# Side-chain swaps in an antibody Fv against a KaiC-like domain

Target, a KaiC-like domain-containing protein from a Desulfurococcaceae archaeon: MRVISDLRELMEVVYGRDVVLVVISRTGVPEARVLQKTLRRIEEKSRGLVTTVMFLSEELKNDTVTISLFFKGVEVVRQDGIFGNEKKDYEALKWTISSVLNSRGVETPF

Starting Fv: VH: QVQLVESGAEVKKPGSSVKVSCKASGGTFSRFQISWVRQAPGRGLEWMGRFIPLLDLKNYAQNFPGRVTITADKSTSTVYMELRSLTSDDTAVYYCARVSDYGGLDVWGQGTMVTVSS VL: AIRMTQSPSTLSASVGDRVTITCRASQTIKNDLAWYQQKPGKAPKLLIYDASKLQSGVPSRFSGSGSGTEFTLTISSLQPDDFATYYCQQYYDRKLPTFGQGTRLEIK

Predicted structure:
């Protein structure tokens, strides 16, 4: 998992990797802290297929946590909010990632 | 049913700027990635840059160094491309196009003719 | 920048002919390639994406093949509506998705 706050660095990751899961949040949002463990687990269990990014933005004025999945530089999923439960959030994201990748002929190691 | 409608043709003098608009309809604008592509008369297609609504991300072709700016107005579902310091070599049709979820440019605007002459 | 080179630049053919247009990339682009058709005064139209996948609403006489550096667009039985210019585009380099120079398909 990478923690990024610079848009240029975010673009380099999104365009440099085939599968990137991006979490967008303000610094200090409790739901974003819950997701840090989830993102590490997703990256580990995917055996490096999914690159995970926590993008912290001071320009956001609300506490909404946004999750975006990029496939080959194109945003293919966007989700606002989370369950707030580590197990539920992991299983939901795993299911979403697997569904997207399988529909595009990419095997997932989950 | 997704449609992209561009602004009308323009005639410009060398050294000036042009700003072309691209209004999207028939979908969720916050998910539309828009590329700009131009075509000089009798010539091929040239990719100029893209707009990604997430975090207002932009990416520009390096052969337009500092001359292209892409912006958006989410309240009107419109993307803009501004090209500065025009020369006669910038005479072209300017297209906006949506980046498909699966790849490629699957919806195109009708094109905006920009003529640069003295 | 990834250079995309099409051949031939111009192709003359008759209705009913099988037509093949090629596109070569200066480096591997895996299967990240699209084909477009453009008629005079009109915007390009997406035909093929991911090298071989047919875009919705495109006639089945169009097909794409190839991977890596060499790709083909095939029209199995040329129709009058198919006389146009064809472009390939790579999107493997997501920062600069370049086009081929085009192939003009003319009536013989």
């Amino acid at each position: 998992m990478r923690v990024i706050s610079d848009l240029r660095e975010l673009m380099e990751v999104v365009y440099g990797r085939d599968v990137v899961l991006v979490v967008i949040s303000r610094t200090g949002v409790p739901e974003a802290r819950v997701l840090q463990k989830t993102l590490r687990r997703i990256e580990e269990k995917s055996r490096g297929l999914v690159t995970t990014v926590m993008f912290l933005s001071e320009e956001l004025k609300n506490d909404t946590v946004t999750i975006s999945l990029f496939f080959k530089g194109v945003e293919v999923v966007r989700q606002d909010g989370i369950f707030g439960n580590e197990k539920k959030d992991y299983e939901a994201l795993k299911w979403t990632i697997s569904s997207v990748l399988n529909s595009r002929g990419v095997e997932t190691p989950f | 049913q997704v449609q992209l409608v561009e602004s009308g043709a323009e005639v410009k003098k060398p050294g000036s700027s042009v700003k072309v608009s691209c209004k999207a309809s028939g979908g969720t604008f916050s998910r539309f990635q828009i590329s700009w592509v131009r075509q000089a008369p009798g010539r091929g297609l040239e990719w100029m840059g893209r707009f990604i609504p997430l975090l207002d991300l932009k990416n520009y072709a390096q052969n337009f160094p500092g001359r292209v700016t892409i912006t958006a107005d989410k309240s009107t579902s419109t993307v803009y491309m501004e090209l500065r310091s025009l020369t006669s070599d910038d005479t072209a049709v300017y297209y906006c196009a949506r980046v498909s979820d699966y790849g490629g440019l699957d919806v195109w605007g009708q094109g905006t003719m920009v003529t640069v002459s003295s | 920048a990834i250079r995309m080179t099409q051949s031939p630049s111009t192709l003359s053919a008759s209705v009913g002919d099988r037509v093949t247009i090629t596109c070569r990339a200066s480096q591997t682009i895996k299967n990240d390639l699209a084909w477009y058709q453009q008629k005079p005064g009109k915007a390009p139209k997406l035909l093929i994406y991911d090298a071989s996948k047919l875009q919705s609403g495109v006639p089945s006489r169009f097909s794409g093949s190839g991977s890596g550096t060499e790709f083909t667009l095939t029209i199995s039985s040329l129709q009058p509506d198919d006389f146009a210019t064809y472009y390939c585009q790579q999107y493997y380099d997501r920062k600069l998705p370049t086009f081929g120079q085009g192939t003009r398909l003319e009536i013989k």

The site combined a helical face (L7, M11, E12, Y15), strand residues (I24, F55, F70, V74 to R78), loop residues (R17, D18, K72, G73) and a second helix bearing S103 and R104. Binder residues are marked HC (heavy chain) or LC (light chain) and numbered sequentially along each chain; unmarked residues belong to the target.

All complexes were modelled, so every structure and binding outcome here is a prediction, not a measurement. Each round was compared with the parent sequence, the best design up to that point.

## CDR-H2, CDR-H3 and the strand surface

Round 1 paired HC I52->T with HC V99->I, and the modelled interaction became stronger. HC I52 had packed on Y15, whereas the smaller threonine only grazed F70. At HC 99, a marginal contact with V74 became proper packing, plausibly because isoleucine reaches farther toward that nonpolar side chain. HC R50 also traded its hydrogen bond to Y15 for one to the G73 backbone. Neither swap was tested alone, and both entered the parent sequence.

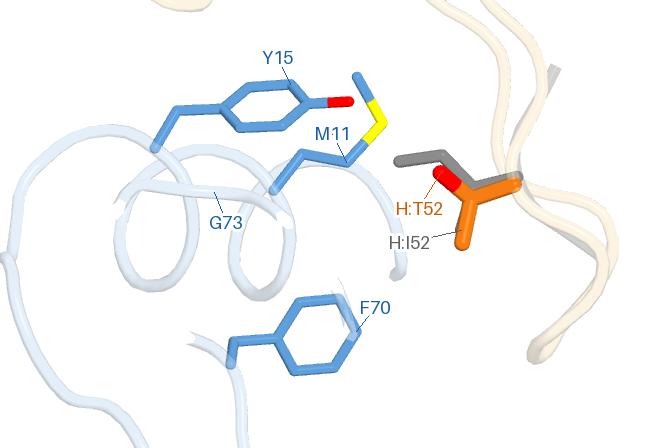
HC I52->T near M11, Y15, F70 and G73, with the old side chain in gray, the new one in orange and target residues in blue. In every panel, a dashed line is a polar contact in that particular model; the text goes by what most predictions agree on, which may be fewer bonds.

In round 2, HC L55->D and HC S100->I made the modelled interaction much weaker. HC L55 had rested against L7, I24 and F55, but aspartate kept no stable contact and the pose shifted. A carboxylate probably suited this hydrophobic patch poorly. Isoleucine at HC 100 also lost the serine's faint contact with V74.

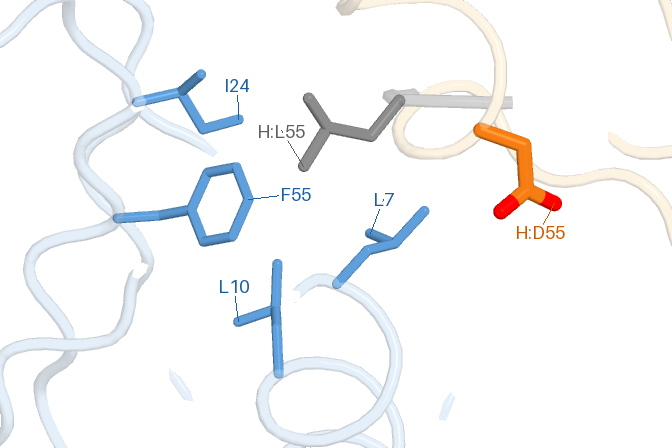
HC L55->D beside L7, L10, I24 and F55.

Round 3 introduced HC T52->P and HC Y102->L, with a far weaker modelled interaction. The tyrosine had packed on R104, which leucine hardly reached. Proline brushed Y15 instead of F70 and may have constrained its loop, so either swap could have contributed.

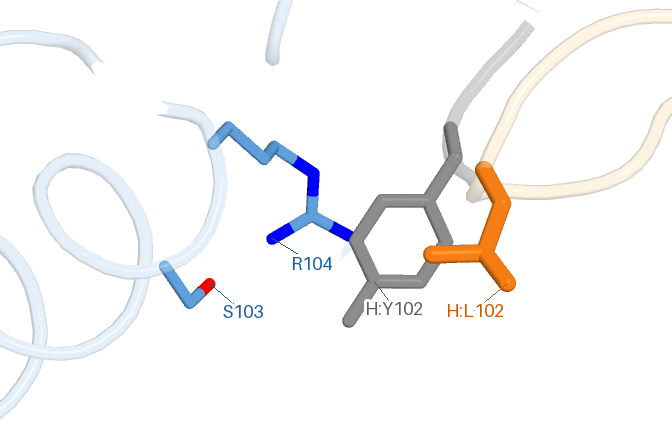
HC Y102->L beside S103 and R104.

Round 4 combined HC R31->Y, HC Y102->F and LC K95->R and left the modelled interaction essentially unchanged. HC Y31 packed on R78, replacing the arginine's contacts with V76 and the E75 backbone. HC F102 still lay against R104, suggesting that the tyrosine hydroxyl was dispensable. LC R95 kept the packing on Y15 but lacked the lysine's salt bridge to E12. The parent sequence was retained.

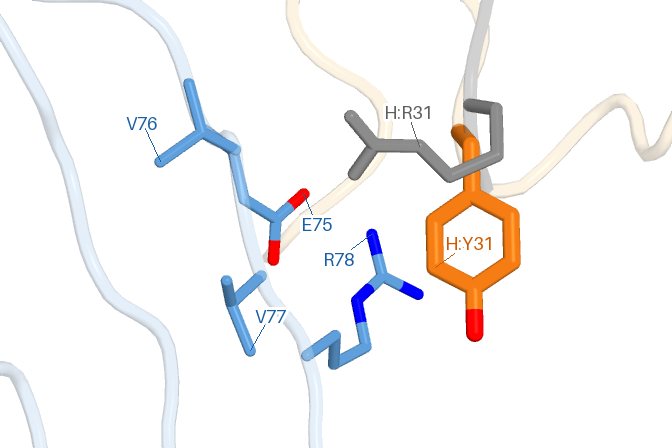
HC R31->Y along E75, V76, V77 and R78.

## The Y15 face and flanking contacts

With HC L57->F, HC I99->L and LC R94->V in round 5, the modelled interaction weakened sharply. No reliable pose emerged, so the new contacts were unknown. The two heavy-chain residues had packed on M11 and V74, respectively. LC R94 had packed on Y15 and K72, hydrogen-bonded to the Y15 and R17 backbone and formed a salt bridge with D18. Valine has neither the length nor the charge for that role.

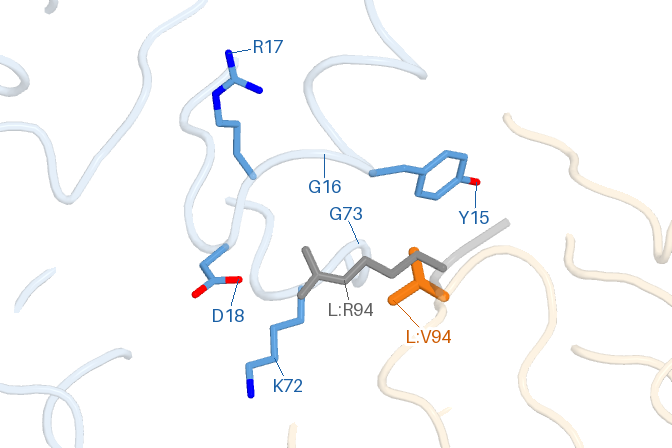
LC R94->V near Y15, G16, R17, D18, K72 and G73.

HC N59->P and HC S100->H, in round 6, gave a much weaker modelled interaction. Proline added M11 to the asparagine's packing on Y15, and histidine, like serine, only skimmed V74. These local contacts did not explain the drop, although elsewhere HC R31 let go of E75 and V76, and HC Y102 of R104.

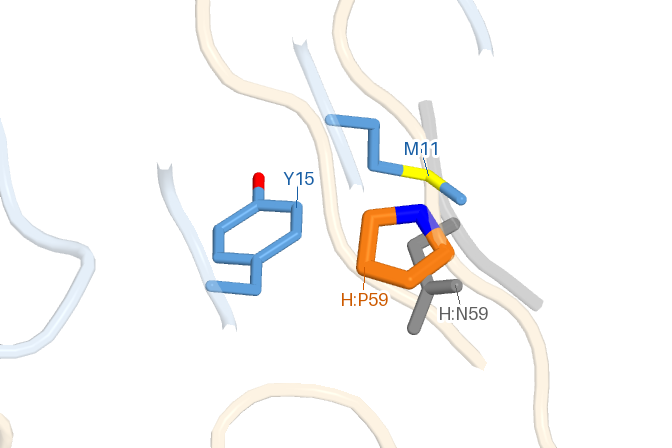
HC N59->P facing M11 and Y15.

Round 7 made the swaps HC I99->V and HC Y102->S, and the modelled interaction was far weaker. Valine still packed on V74, but serine lost the tyrosine's hold on R104, presumably being too short. Hydrogen bonds from HC R31 and HC R50 to the target backbone also disappeared.

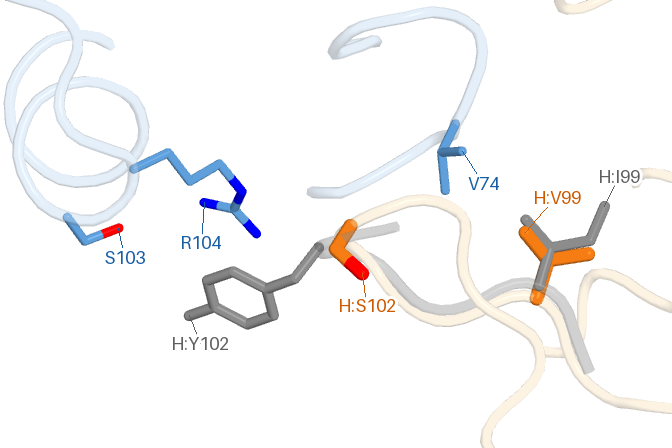
HC I99->V and HC Y102->S with V74, S103 and R104.

The single swap of round 8, HC D101->E, strengthened the modelled interaction. Both residues packed on V76, but the glutamate variant added a backbone hydrogen bond with R104. The extra methylene may have let the residue span the strand and the neighboring helix while keeping its charge. HC E101 joined the parent sequence.

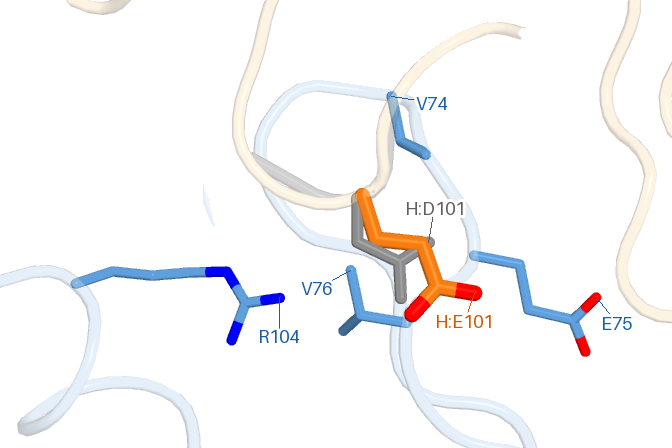
HC D101->E among V74, E75, V76 and R104.

In round 9, HC R50->W and HC T52->F greatly weakened the modelled interaction, leaving no dependable pose. HC R50 had packed on Y15 and hydrogen-bonded to the G73 backbone, while HC T52 had by now settled against F70. Two bulky rings probably crowded this central region.

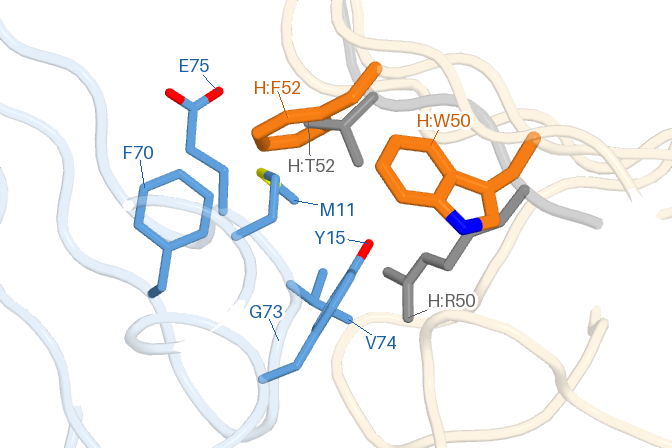
HC R50->W and HC T52->F near M11, Y15, F70, G73, V74 and E75.

## The D18 and K72 loops and the strand edge

Round 10 changed only LC R94->S, and the modelled interaction became much weaker. Serine made a hydrogen bond to the Y15 backbone, but the packing on Y15 and K72, the bond to the R17 backbone and the D18 salt bridge were all lost. This isolated swap suggested that the site needed arginine's reach and positive charge, consistent with round 5.

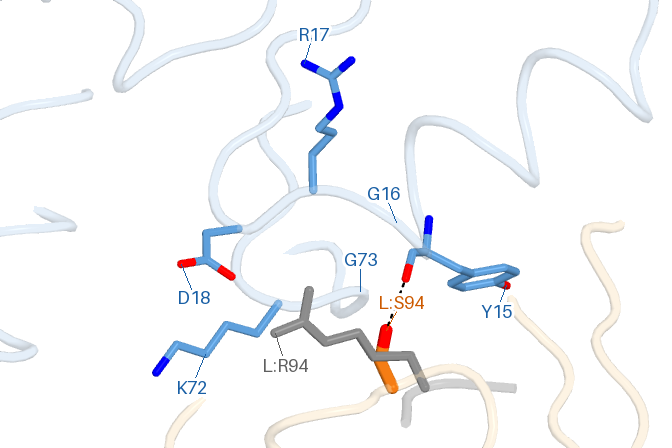
LC R94->S near Y15, G16, R17, D18, K72 and G73.

A far weaker modelled interaction followed HC I99->D and LC D32->S in round 11. The pose was too uncertain to assign contacts. One swap put a charge where isoleucine had packed on V74, and the other removed the acid that had paired with K72; both were plausible causes.

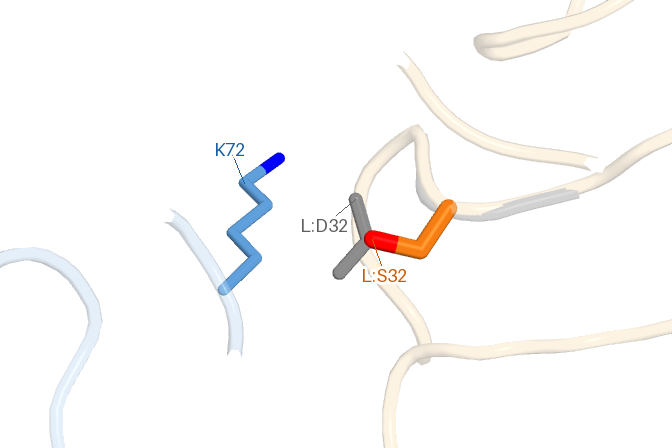
LC D32->S beside K72, with the variant overlaid on the parent's pose.

Round 12 brought together HC Q33->E, HC I99->V and HC E101->D, and the modelled interaction weakened greatly, again without a trustworthy pose. HC Q33 had packed on V74 and E75 and hydrogen-bonded to the E75 backbone. Glutamate cannot donate such a bond through its side chain and may have been repelled by E75. The other swaps restored the shorter starting residues opposite V74 and V76.

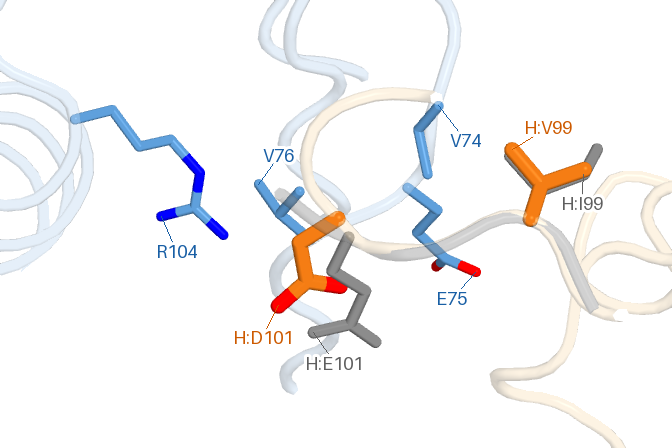
HC E101->D and HC I99->V near V74, E75, V76 and R104, with the variant overlaid on the parent's pose.

In round 13, HC R31->Y, HC N59->D and LC K95->Y produced a weaker modelled interaction. HC Y31 packed on R78 in place of the arginine's hydrogen bond to the V76 backbone. HC D59 stayed on Y15 and gained a hydrogen bond to it, while LC Y95 kept Y15 but lost the E12 salt bridge. Round 4 had tolerated both HC Y31 and the loss of that bridge, so neither was a clear explanation.

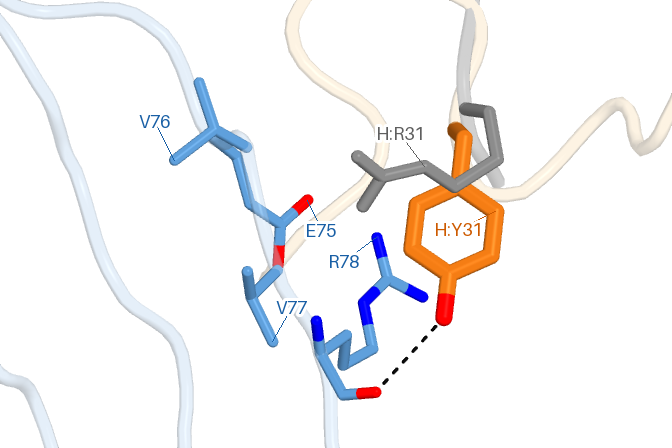
HC R31->Y along E75, V76, V77 and R78.

The modelled interaction was much weaker with HC I99->V, LC D32->Q and LC K95->M in round 14. Valine loosened the contact with V74. Glutamine still packed on K72 and methionine on Y15, now with M11 too, but the salt bridges to K72 and E12 were gone. Added nonpolar contact apparently did not offset the combined losses, which included HC Q33's hold on E75.

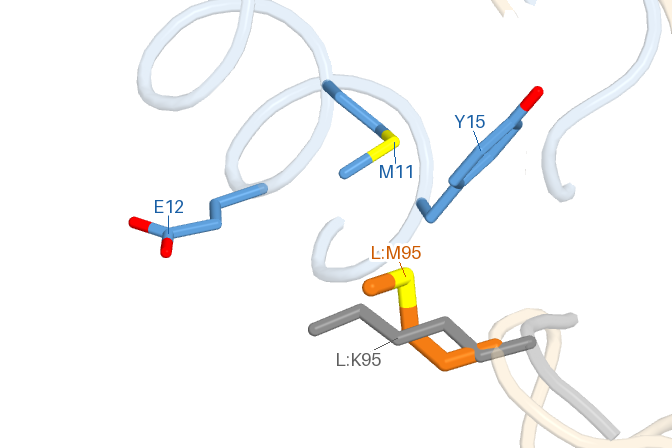
LC K95->M facing M11, E12 and Y15.

Round 15 tested HC Q33->V, HC E101->V and LC D32->S; the modelled interaction was far weaker and no pose could be assigned with confidence. The replaced residues had made polar contacts with E75, R104 and K72, respectively, which the new side chains were probably ill-equipped to maintain.

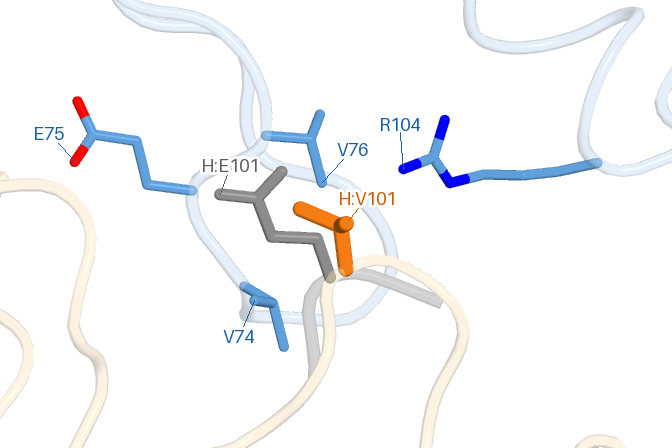
HC E101->V near V74, E75, V76 and R104, with the variant overlaid on the parent's pose.

## The M11 and R104 helices

In round 16, HC N59->F, LC N31->Y and LC K95->Y weakened the modelled interaction considerably. HC F59 and LC Y95 both packed on Y15, as their predecessors had, but the E12 salt bridge was lost. LC Y31 turned a glancing contact with K72 into a hydrogen bond. Two new rings may have competed for room around Y15, though the contacts did not account for so large a drop.

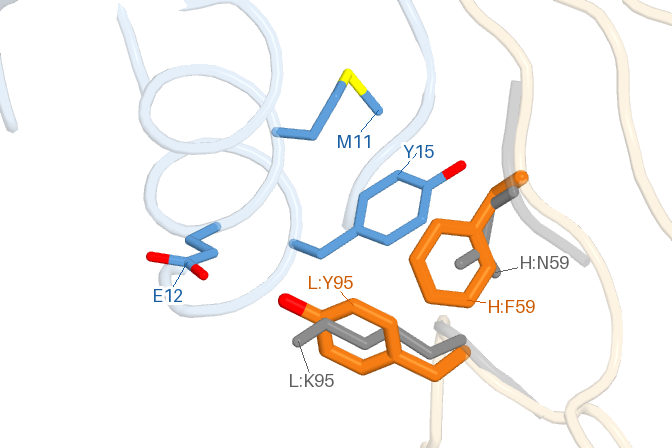
LC K95->Y and HC N59->F facing M11, E12 and Y15.

Round 17 combined HC N59->F, HC Y102->R and LC P97->L, and the modelled interaction grew stronger. This time HC F59 packed on M11 as well as Y15. HC R102 preserved the packing on R104 and added a hydrogen bond to the S103 backbone, which may have offset the closeness of two positive charges. Neither residue at LC 97 held a steady target contact, so any effect there was presumably indirect. All three swaps entered the parent sequence, with their separate contributions unresolved.

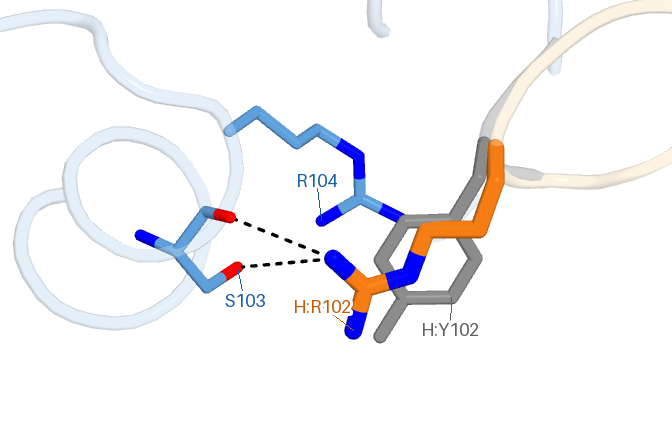
HC Y102->R beside S103 and R104.

With HC L57->F, HC K58->E and LC K53->D in round 18, the modelled interaction became weaker. Phenylalanine spread the leucine's contact with M11 to L7, R8 and Y15, but HC T52 lost F70 and HC L54 lost R78, suggesting that the ring displaced its loop. HC 58 moved from grazing M11 to grazing R8, and LC 53 lost a faint contact with R104.

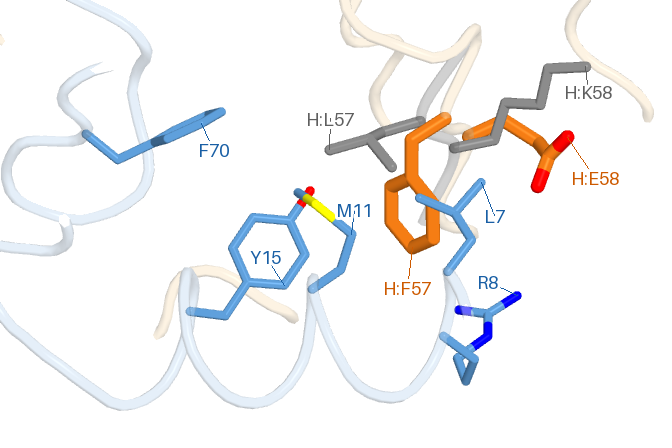
HC L57->F and HC K58->E near L7, R8, M11, Y15 and F70.

## The resulting interface

The best design came from round 17 and carried HC I52->T, HC N59->F, HC V99->I, HC D101->E, HC Y102->R and LC P97->L. Its modelled interaction was much stronger than that of the starting Fv, and its interface was predicted with confidence.

Final Fv: VH: QVQLVESGAEVKKPGSSVKVSCKASGGTFSRFQISWVRQAPGRGLEWMGRFTPLLDLKFYAQNFPGRVTITADKSTSTVYMELRSLTSDDTAVYYCARISERGGLDVWGQGTMVTVSS VL: AIRMTQSPSTLSASVGDRVTITCRASQTIKNDLAWYQQKPGKAPKLLIYDASKLQSGVPSRFSGSGSGTEFTLTISSLQPDDFATYYCQQYYDRKLLTFGQGTRLEIK

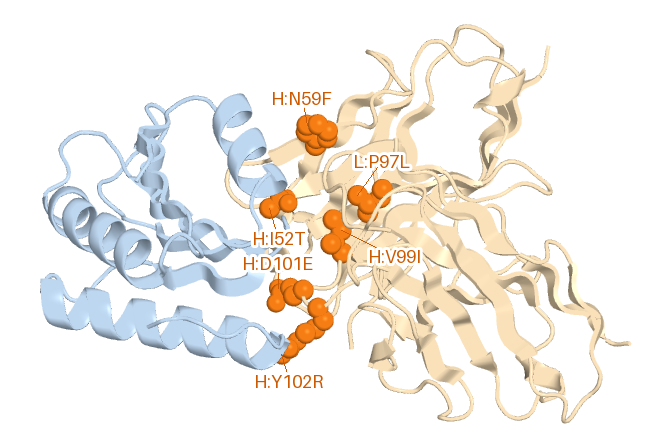
The whole final complex, with the target in pale blue, the binder in pale orange and side chains that differ from the start as orange spheres.

The predictions favored nonpolar side chains over the hydrophobic surface: HC L54 and HC L55 around I24, F55 and F70, HC L57 on M11, and HC I99 on V74. Small HC T52 fitted beside F70, while HC F59 on M11 and Y15 succeeded in only one of two combinations.

Around this core, they favored long polar side chains. The best-isolated cases were LC R94, reaching D18, and HC E101, spanning V76 and R104. HC Q33 and HC R50 bonded to the target backbone, LC D32 and LC K95 paired with K72 and E12, and HC 102 accommodated an aromatic ring or arginine against R104.

Changes to avoid, mostly inferred from combined swaps, were acids at HC 33, 55 or 99, prolines at HC 52 or 59, added bulk at HC 50, 52 or 57, loss of the charge at LC 32, and shorter side chains at LC 94 or HC 102.